Scientist: The target is an EPS-associated transcriptional regulator of the MarR family, from Thermodesulfobacteriota.

Target sequence: MNNTYEKEIRYRLLKLLSHDPHLTQREMSQKMGISLGKINYCLSQLAEKGMVKIGRFKGSKNKIGYIYNLTPGGLEEKARLTLSFLRHKKQEYEEIKKQIEELTKEAEQGGLSIF

Starting minibinder sequence: DNEELEEEIKEFLKKILQILKELMKILKLLIKQSEGNPERRKKYQEKYKTAAMQFGEVEEMLKQ

Here is the predicted structure of the unmutated complex.
């Protein structure tokens, strides 16, 4: 389901911005390995939901720079997504553990079959 | 704020890498032992491919 994938993208964006609110969208795209269009869409959604506040500042040579600050709602969402991400990875670990147990039994049965 | 939790995630991702290495190791043994059974060998090769892809995905997450 796309819901889990979108939650992962949102988590990763909020995490990046919590560490460096001065990242450009191109830098976010590069760091995450996600298209620039997808980054722009996700940021727009976060801003619309009040989780990110976009500020402007005048950089060198009169170029406009942007700052993507997490709001209190954005910090709360980051915390929620962080816990959700960990929970899903714990589930993944348990599934891999099950596969190892099943394959170990298959290897033992194959060996017993030969003997 | 969530530095401790993010560190916990990083440590857990490392555990996933380690257990994926174990999975791939068992699959390699099963592939080798299945040379006389092409259908069984192919089944384990497909599982190995999936595990290797998962390993790469988790490695990328750790770089972030």
């Amino acid at each position: 389901m796309n819901n889990t994938y979108e939650k992962e993208i949102r988590y990763r964006l909020l995490k990046l911005l919590s560490h460096d609110p001065h990242l450009t969208q191109r830098e976010m795209s590069q760091k995450m390995g996600i298209s620039l269009g997808k980054i722009n869409y996700c940021l727009s959604q976060l801003a619309e939901k009040g989780m990110v506040k976009i500020g402007r500042f005048k950089g060198s040579k009169n170029k406009i720079g942007y700052i993507y600050n997490l709001t209190p709602g954005g910090l709360e969402e980051k915390a929620r997504l962080t816990l959700s991400f960990l929970r899903h990875k714990k589930q993944e670990y348990e599934e891999i553990k099950k596969q190892i147990e099943e394959l170990t039994k298959e290897a033992e049965q194959g060996g017993l079959s030969i003997f | 704020d969530n530095e401790e939790l993010e560190e916990e995630i990083k440590e857990f991702l490392k555990k996933i890498l380690q257990i994926l290495k174990e999975l791939m190791k068992i699959l390699k043994l099963l592939i080798k032992q299945s040379e006389g059974n092409p259908e069984r060998r192919k089944k384990y090769q497909e599982k190995y491919k999936t595990a290797a892809m998962q390993f790469g995905e988790v490695e990328e997450m750790l770089k972030q």

Colleague: All the structures and binding effects here are predicted by computer, not measured at the bench.

Scientist: What does Lys43Arg do, in the binder's second helix?

Colleague: Computed binding stays about level. Lys43 only grazes the target's Glu106, and arginine, though also positive, finds no lasting partner. The starting design remains the template, the best so far, on which each mutant is built.

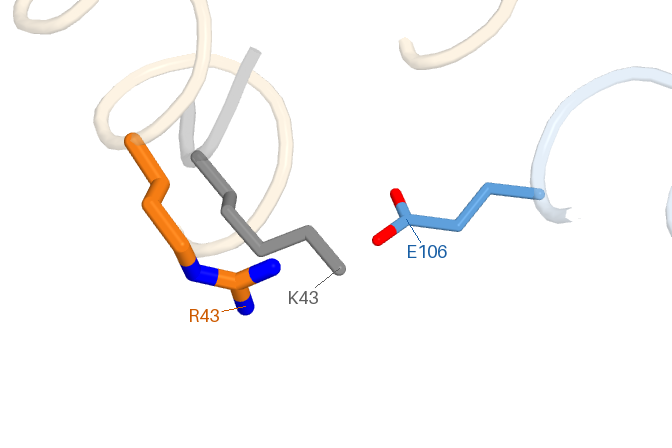
Lys43Arg near the target's Glu106, with the old side chain gray, the new one orange and target residues blue. The close-ups each come from a single predicted structure, whose polar contacts are dashed; a bond that most other predictions lack is treated as absent in the text.

Scientist: And Pro38Gly, in the same helix?

Colleague: Predicted binding is essentially unchanged. Neither the rigid proline nor the flexible glycine keeps contact with the target. Elsewhere, binder Ile26 reaches target Ile114 and binder Gln33 hydrogen-bonds to the backbone of target Gly110, without evident benefit.

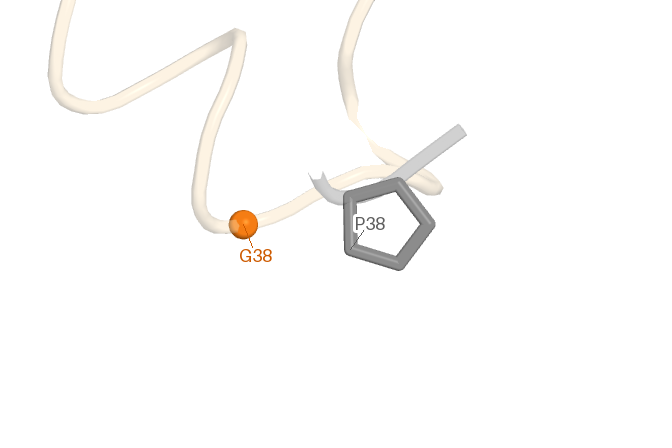
Pro38Gly, with no target residue close enough to be drawn.

Scientist: How about Glu6Arg, Glu8Leu and Glu22Asn together, in the first helix?

Colleague: They are predicted to diminish binding sharply. In the template, Glu6 lies against target Lys15 and forms a salt bridge with Lys78. Glu8 touches target Leu86 and pairs with Lys90, while Glu22 just brushes Ile100. The mutant cannot be placed reliably on the target, so its contacts are unknown. Removing acids beside lysines and adding a positive charge is a plausible cause, but the mutations can't be judged separately.

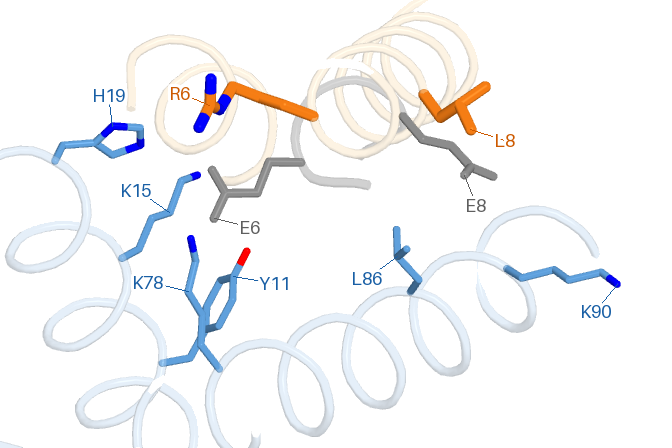
Glu6Arg and Glu8Leu, with target residues including Lys15, Lys78, Leu86 and Lys90.

Scientist: What happens with Arg40Lys?

Colleague: Expected affinity hardly moves. Arg40, in the second helix, has only a glancing contact with target Glu106, which the shorter lysine doesn't maintain. There was apparently little to lose.

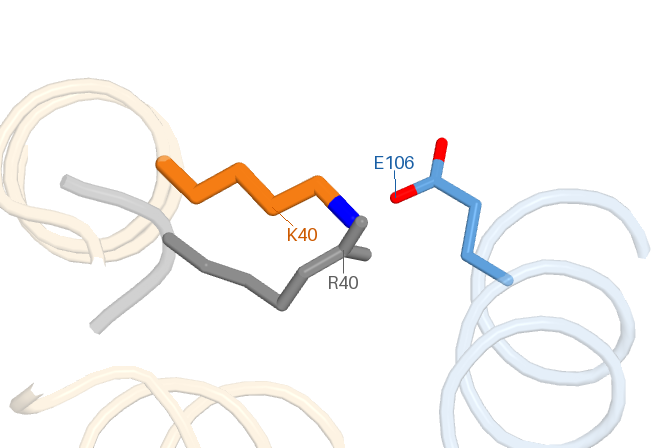
Arg40Lys beside the target's Glu106.

Scientist: And Lys43His?

Colleague: It is about as good a predicted binder as the template. Histidine is shorter and mostly uncharged, and it gives up the faint contact with target Glu106. With the arginine result, that suggests this template depends little on position 43.

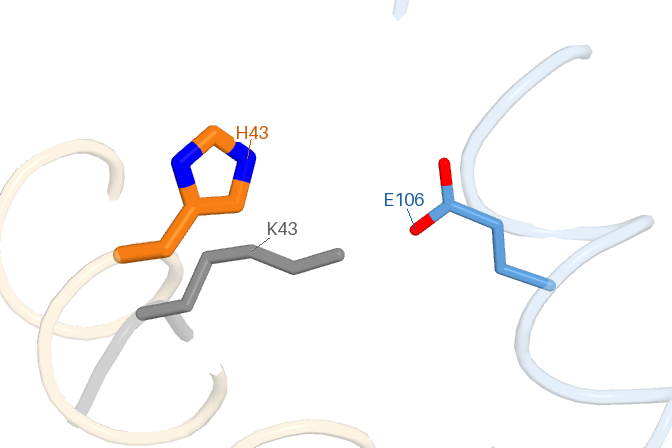
Lys43His beside the target's Glu106.

Scientist: What about Glu22Phe, in the first helix?

Colleague: Computed binding holds steady. The ring rests against target Ile100, which glutamate scarcely reached, but binder Ile26 loses its contact with target Leu103. One hydrophobic contact may simply offset the other.

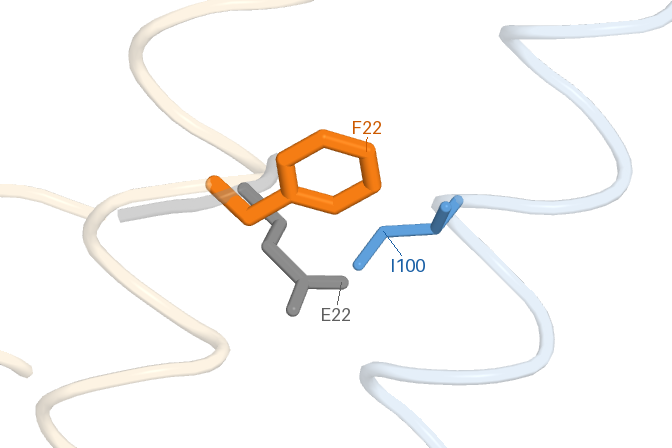
Glu22Phe next to the target's Ile100.

Scientist: How do Leu13Phe, Ile19Val and Arg40Glu fare together?

Colleague: Computed binding goes down. Phe13 touches target Lys89 as leucine did, and Glu40 drops the marginal contact with Glu106. Ile19 nestles among target Tyr93, Ile96, Lys97 and Ile100, whereas the smaller valine reaches only Tyr93 and Ile96. Binder Glu6 also comes away from target Lys15, and binder Glu8 from Leu86 and Lys90. Thinner packing at 19 may contribute, though nothing isolates it. The template stays.

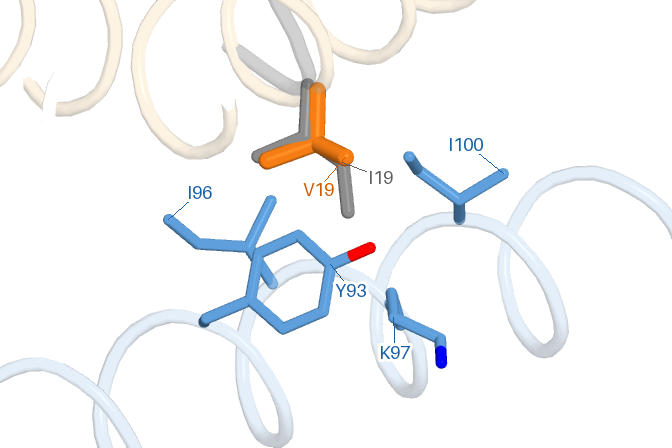
Ile19Val with the target's Tyr93, Ile96, Lys97 and Ile100.

Scientist: What does Leu20Lys do?

Colleague: It is predicted to leave binding much as it is. Leu20, in the first helix, leans on target Ile96. Lysine's long carbon chain keeps that contact while its charged tip pairs with target Glu92. Binder residues 26, 30 and 33 gain contacts too. An exposed salt bridge often does little more than repay the cost of shedding water, which may apply here.

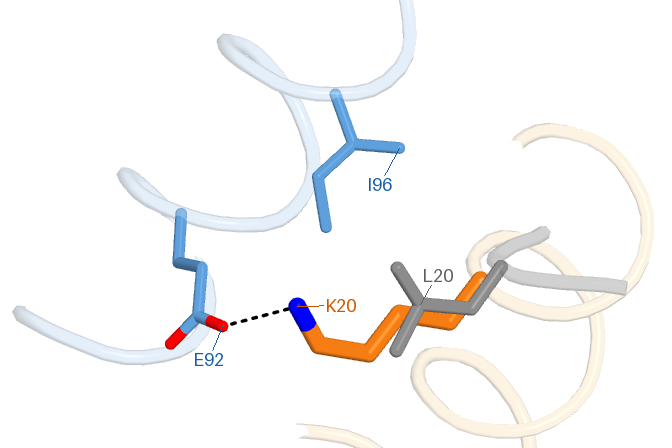
Leu20Lys with the target's Glu92 and Ile96.

Scientist: And Asn2Ser, at the start of the first helix?

Colleague: Expected affinity is about the same. Asparagine skims target Lys78, Ala79 and Thr82, while serine makes a hydrogen bond to Lys78. So near the chain's end, that bond may be too mobile to matter.

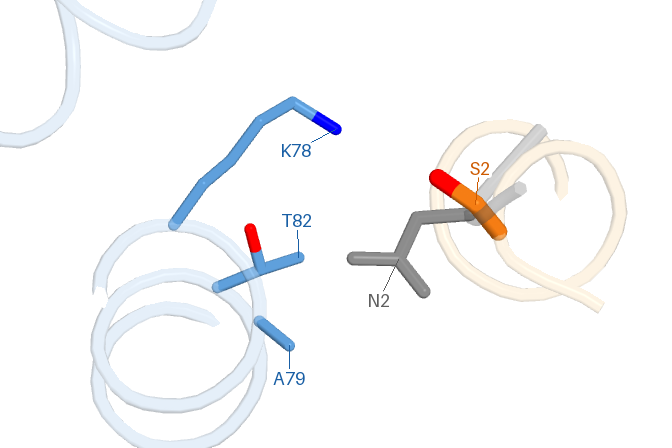
Asn2Ser near the target's Lys78, Ala79 and Thr82.

Scientist: What about Glu6Met?

Colleague: This mutant is a far poorer predicted binder. Methionine still lies against target Lys15, but being neutral it cannot keep the salt bridge with Lys78. With no other mutation involved, the loss belongs to position 6. The likely reason is that this lysine-rich patch needs a negative charge, and a side chain of similar length is no substitute.

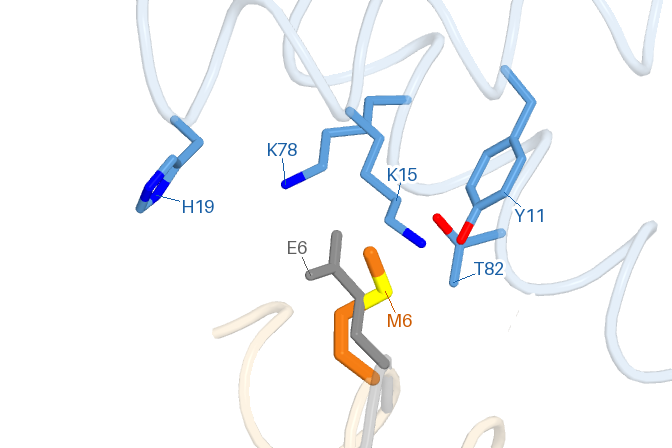
Glu6Met with target residues including Tyr11, Lys15 and Lys78.

Scientist: How does Glu22Val do?

Colleague: Computed binding shows no real shift. Valine settles against target Ile100, as phenylalanine did, and binder Ile26, Leu30 and Gln33 pick up contacts with target Ile114, Glu106 and Gly110, respectively. Neither hydrophobic replacement pays off, so position 22 seems peripheral.

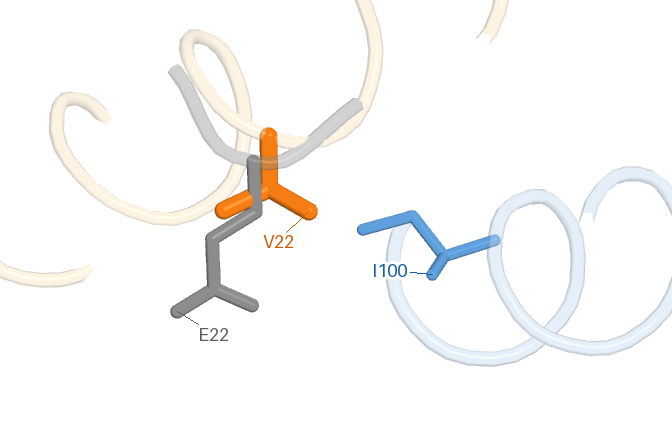
Glu22Val next to the target's Ile100.

Scientist: And Ile9Leu, in the first helix?

Colleague: It is predicted to boost binding, and this mutant becomes the template. Both residues sit against target Thr82, Phe85 and Leu86, so their partners don't explain the gain. Leucine branches farther from the backbone and favors helices more, which may seat the helix better. Elsewhere, binder Leu5 now reaches target Ala79, and the backbone of binder Gln64 hydrogen-bonds to target Lys15.

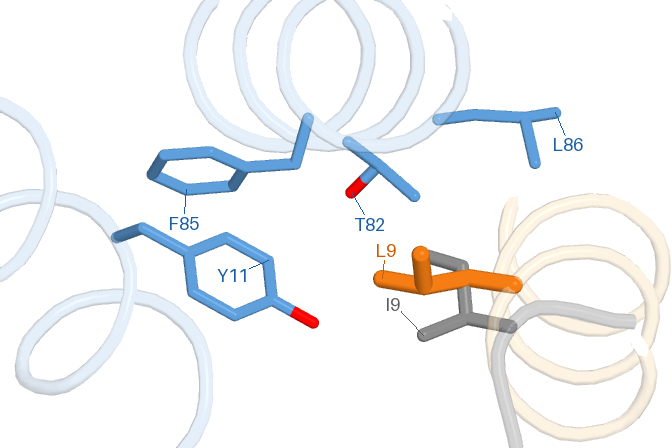
Ile9Leu with the target's Tyr11, Thr82, Phe85 and Leu86.

Scientist: What do Gln33Asn, Glu39Lys and Arg41Asn do on that template?

Colleague: Together they make little difference to predicted binding. Gln33, late in the first helix, touches target Gly110 and Leu112 and hydrogen-bonds to the Gly110 backbone. The shorter asparagine keeps only Leu112, so that bond looks dispensable. Positions 39 and 41 make no sustained target contact before or after. The template keeps just Ile9Leu.

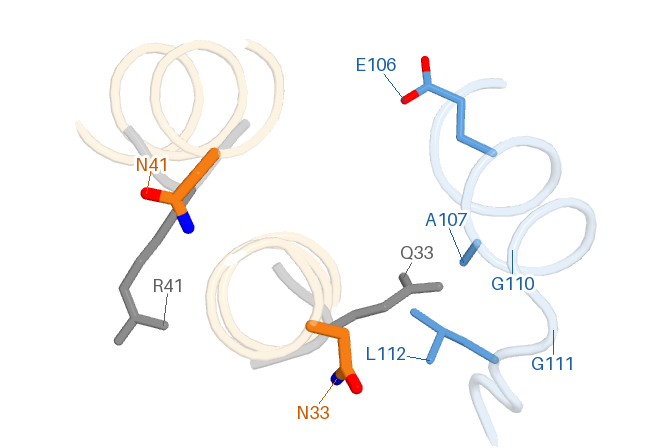
Gln33Asn and Arg41Asn, with target residues including Gly110 and Leu112.

Scientist: How about Asn2Leu, Glu6Tyr and Leu27Val?

Colleague: That combination is expected to reduce affinity. Leu2 touches target Ala79 as asparagine did. In this template, Glu6 hydrogen-bonds to target Tyr11 and forms salt bridges with Lys15 and Lys78. Tyrosine retains only Lys15, through packing and a hydrogen bond.

Farther along, Val27 hardly reaches target Leu103, which leucine covered. Binder Tyr44 loses Leu103 too, although binder Lys47 moves against it. Binder Leu5 also leaves target Ala79, and binder Lys43 loses a salt bridge that this template makes with Glu106. Both the missing charge and the looser packing could contribute.

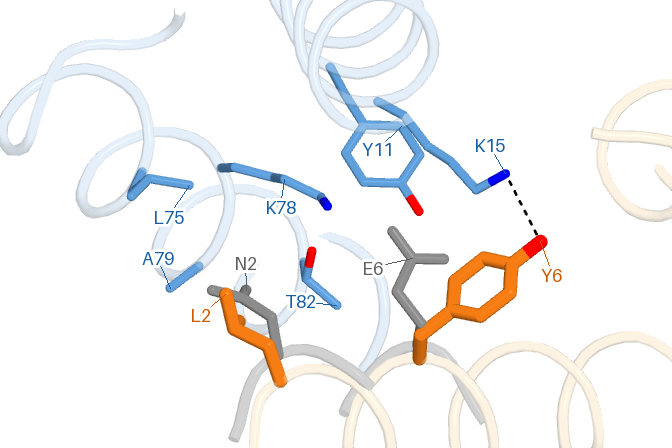
Glu6Tyr and Asn2Leu, with target residues including Tyr11, Lys15, Lys78 and Ala79.

Scientist: And Glu8Thr, Phe12Tyr and Leu30Tyr, all in the first helix?

Colleague: Computed binding ends up roughly where it was. Thr8 keeps target Leu86 but loses the salt bridge to Lys90. Tyr12 keeps Leu86, Lys90 and Tyr93 but lets go of Lys89. Tyr30 trades target Glu106 and Ala107 for Leu112 and Ile114, staying on Leu103 and hydrogen-bonding to its backbone. Binder Leu29 and Gln33 also gain contacts with the target's tail. Gains may mask losses, but Glu8 seems more replaceable than Glu6.

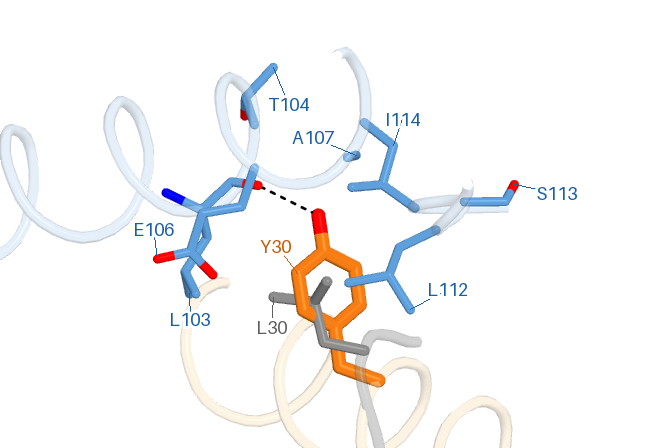
Leu30Tyr with target residues including Leu103, Ala107, Leu112 and Ile114.

Scientist: What happens with Glu6Met, Leu9His and Glu22Ser?

Colleague: Computed binding goes down steeply. Met6 touches target Lys15 and Lys78, but without the salt bridges or the hydrogen bond to Tyr11. The more polar His9 keeps target Thr82 and Leu86 but loses Phe85. Ser22, like glutamate, is only just in reach of Ile100. Binder Asn2 and Glu8 also slip off target Ala79 and Leu86, respectively. Glu6Met alone was very costly in the earlier template and could account for this, so histidine's share is uncertain.

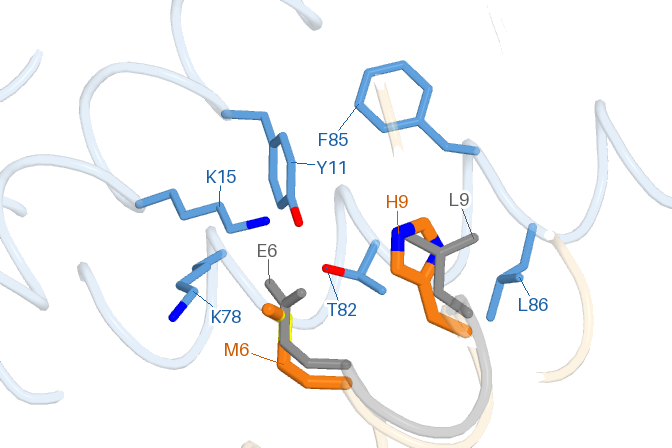
Glu6Met and Leu9His, with target residues including Lys15, Lys78, Phe85 and Leu86.

Scientist: What about Phe12Met, Gln33Asn and Met61Gln?

Colleague: They are expected to enhance affinity, and the mutant takes over as the template. Met12 occupies phenylalanine's place among target Leu86, Lys89, Lys90 and Tyr93, where a flexible chain may fit more easily than a ring. Gln61, in the second helix, hydrogen-bonds to target Lys89, which methionine merely lay against. Asn33 again keeps Leu112 and loses Gly110. The gain comes despite binder Leu5 leaving target Ala79 and binder Leu9 leaving Thr82.

Gln33Asn appeared earlier in a neutral combination, which points tentatively toward positions 12 and 61, but no mutant separates them.

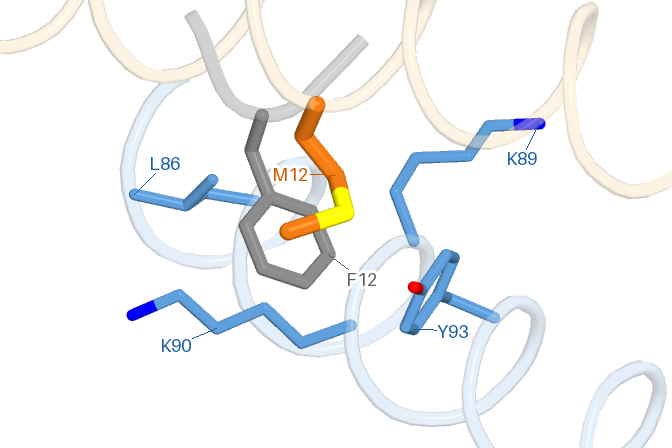
Phe12Met with the target's Leu86, Lys89, Lys90 and Tyr93.

Scientist: And Leu29Ile, in the first helix?

Colleague: Predicted binding is practically unaffected. Isoleucine gives up leucine's contact with target Leu112, and binder Ile26 loses target Leu103. This edge of the interface seems forgiving, and the template stands.

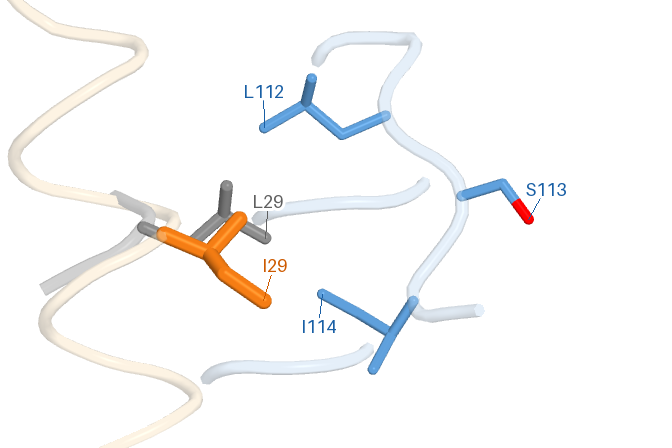
Leu29Ile near the target's Leu112, Ser113 and Ile114.

Scientist: Which design is best overall?

Colleague: The one carrying Ile9Leu, Phe12Met, Gln33Asn and Met61Gln. It is a better predicted binder than the starting design, and its interface is modelled with confidence.

Final sequence: DNEELEEELKEMLKKILQILKELMKILKLLIKNSEGNPERRKKYQEKYKTAAMQFGEVEEQLKQ

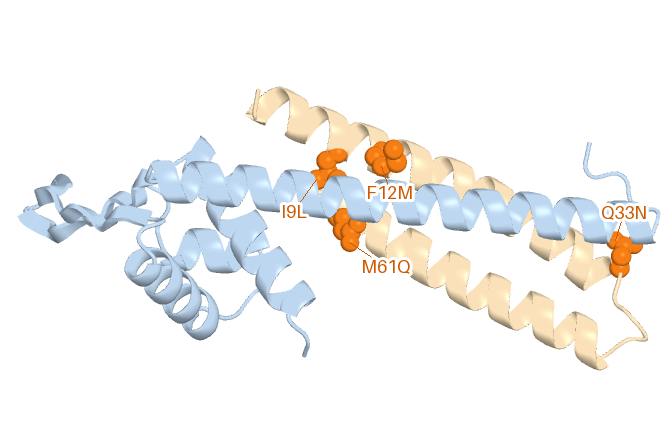
The whole final complex, with the target pale blue, the binder pale orange and side chains that differ from the start as orange spheres.

Scientist: So what does this target want from a binder?

Colleague: The predictions favor a long helix with a hydrophobic face running along the target from Leu83 to Ala107. Leucine is preferred at binder position 9, against target Phe85 and Leu86. Methionine at 12 and a hydrogen-bonding glutamine at 61, both meeting target Lys89, are favored as part of a combination. Binder Ile16, Ile19, Leu23, Ile26, Leu27 and Leu30 continue the face over target Tyr93, Ile96, Ile100 and Leu103, with binder Tyr44 supporting from the second helix.

The clearest predicted requirement is glutamate at binder position 6, facing target Tyr11, Lys15 and Lys78. Every mutant that replaces it fares worse. The predictions also caution against histidine at 9 and valine at 19 or 27, though those appear only alongside other mutations. Binder positions 2, 22, 29, 38, 40 and 43 tolerate the single substitutions tried, and extra contacts at the margins bring little. What the predictions favor is keeping the acid at 6 and refining the fit of the hydrophobic face beside it.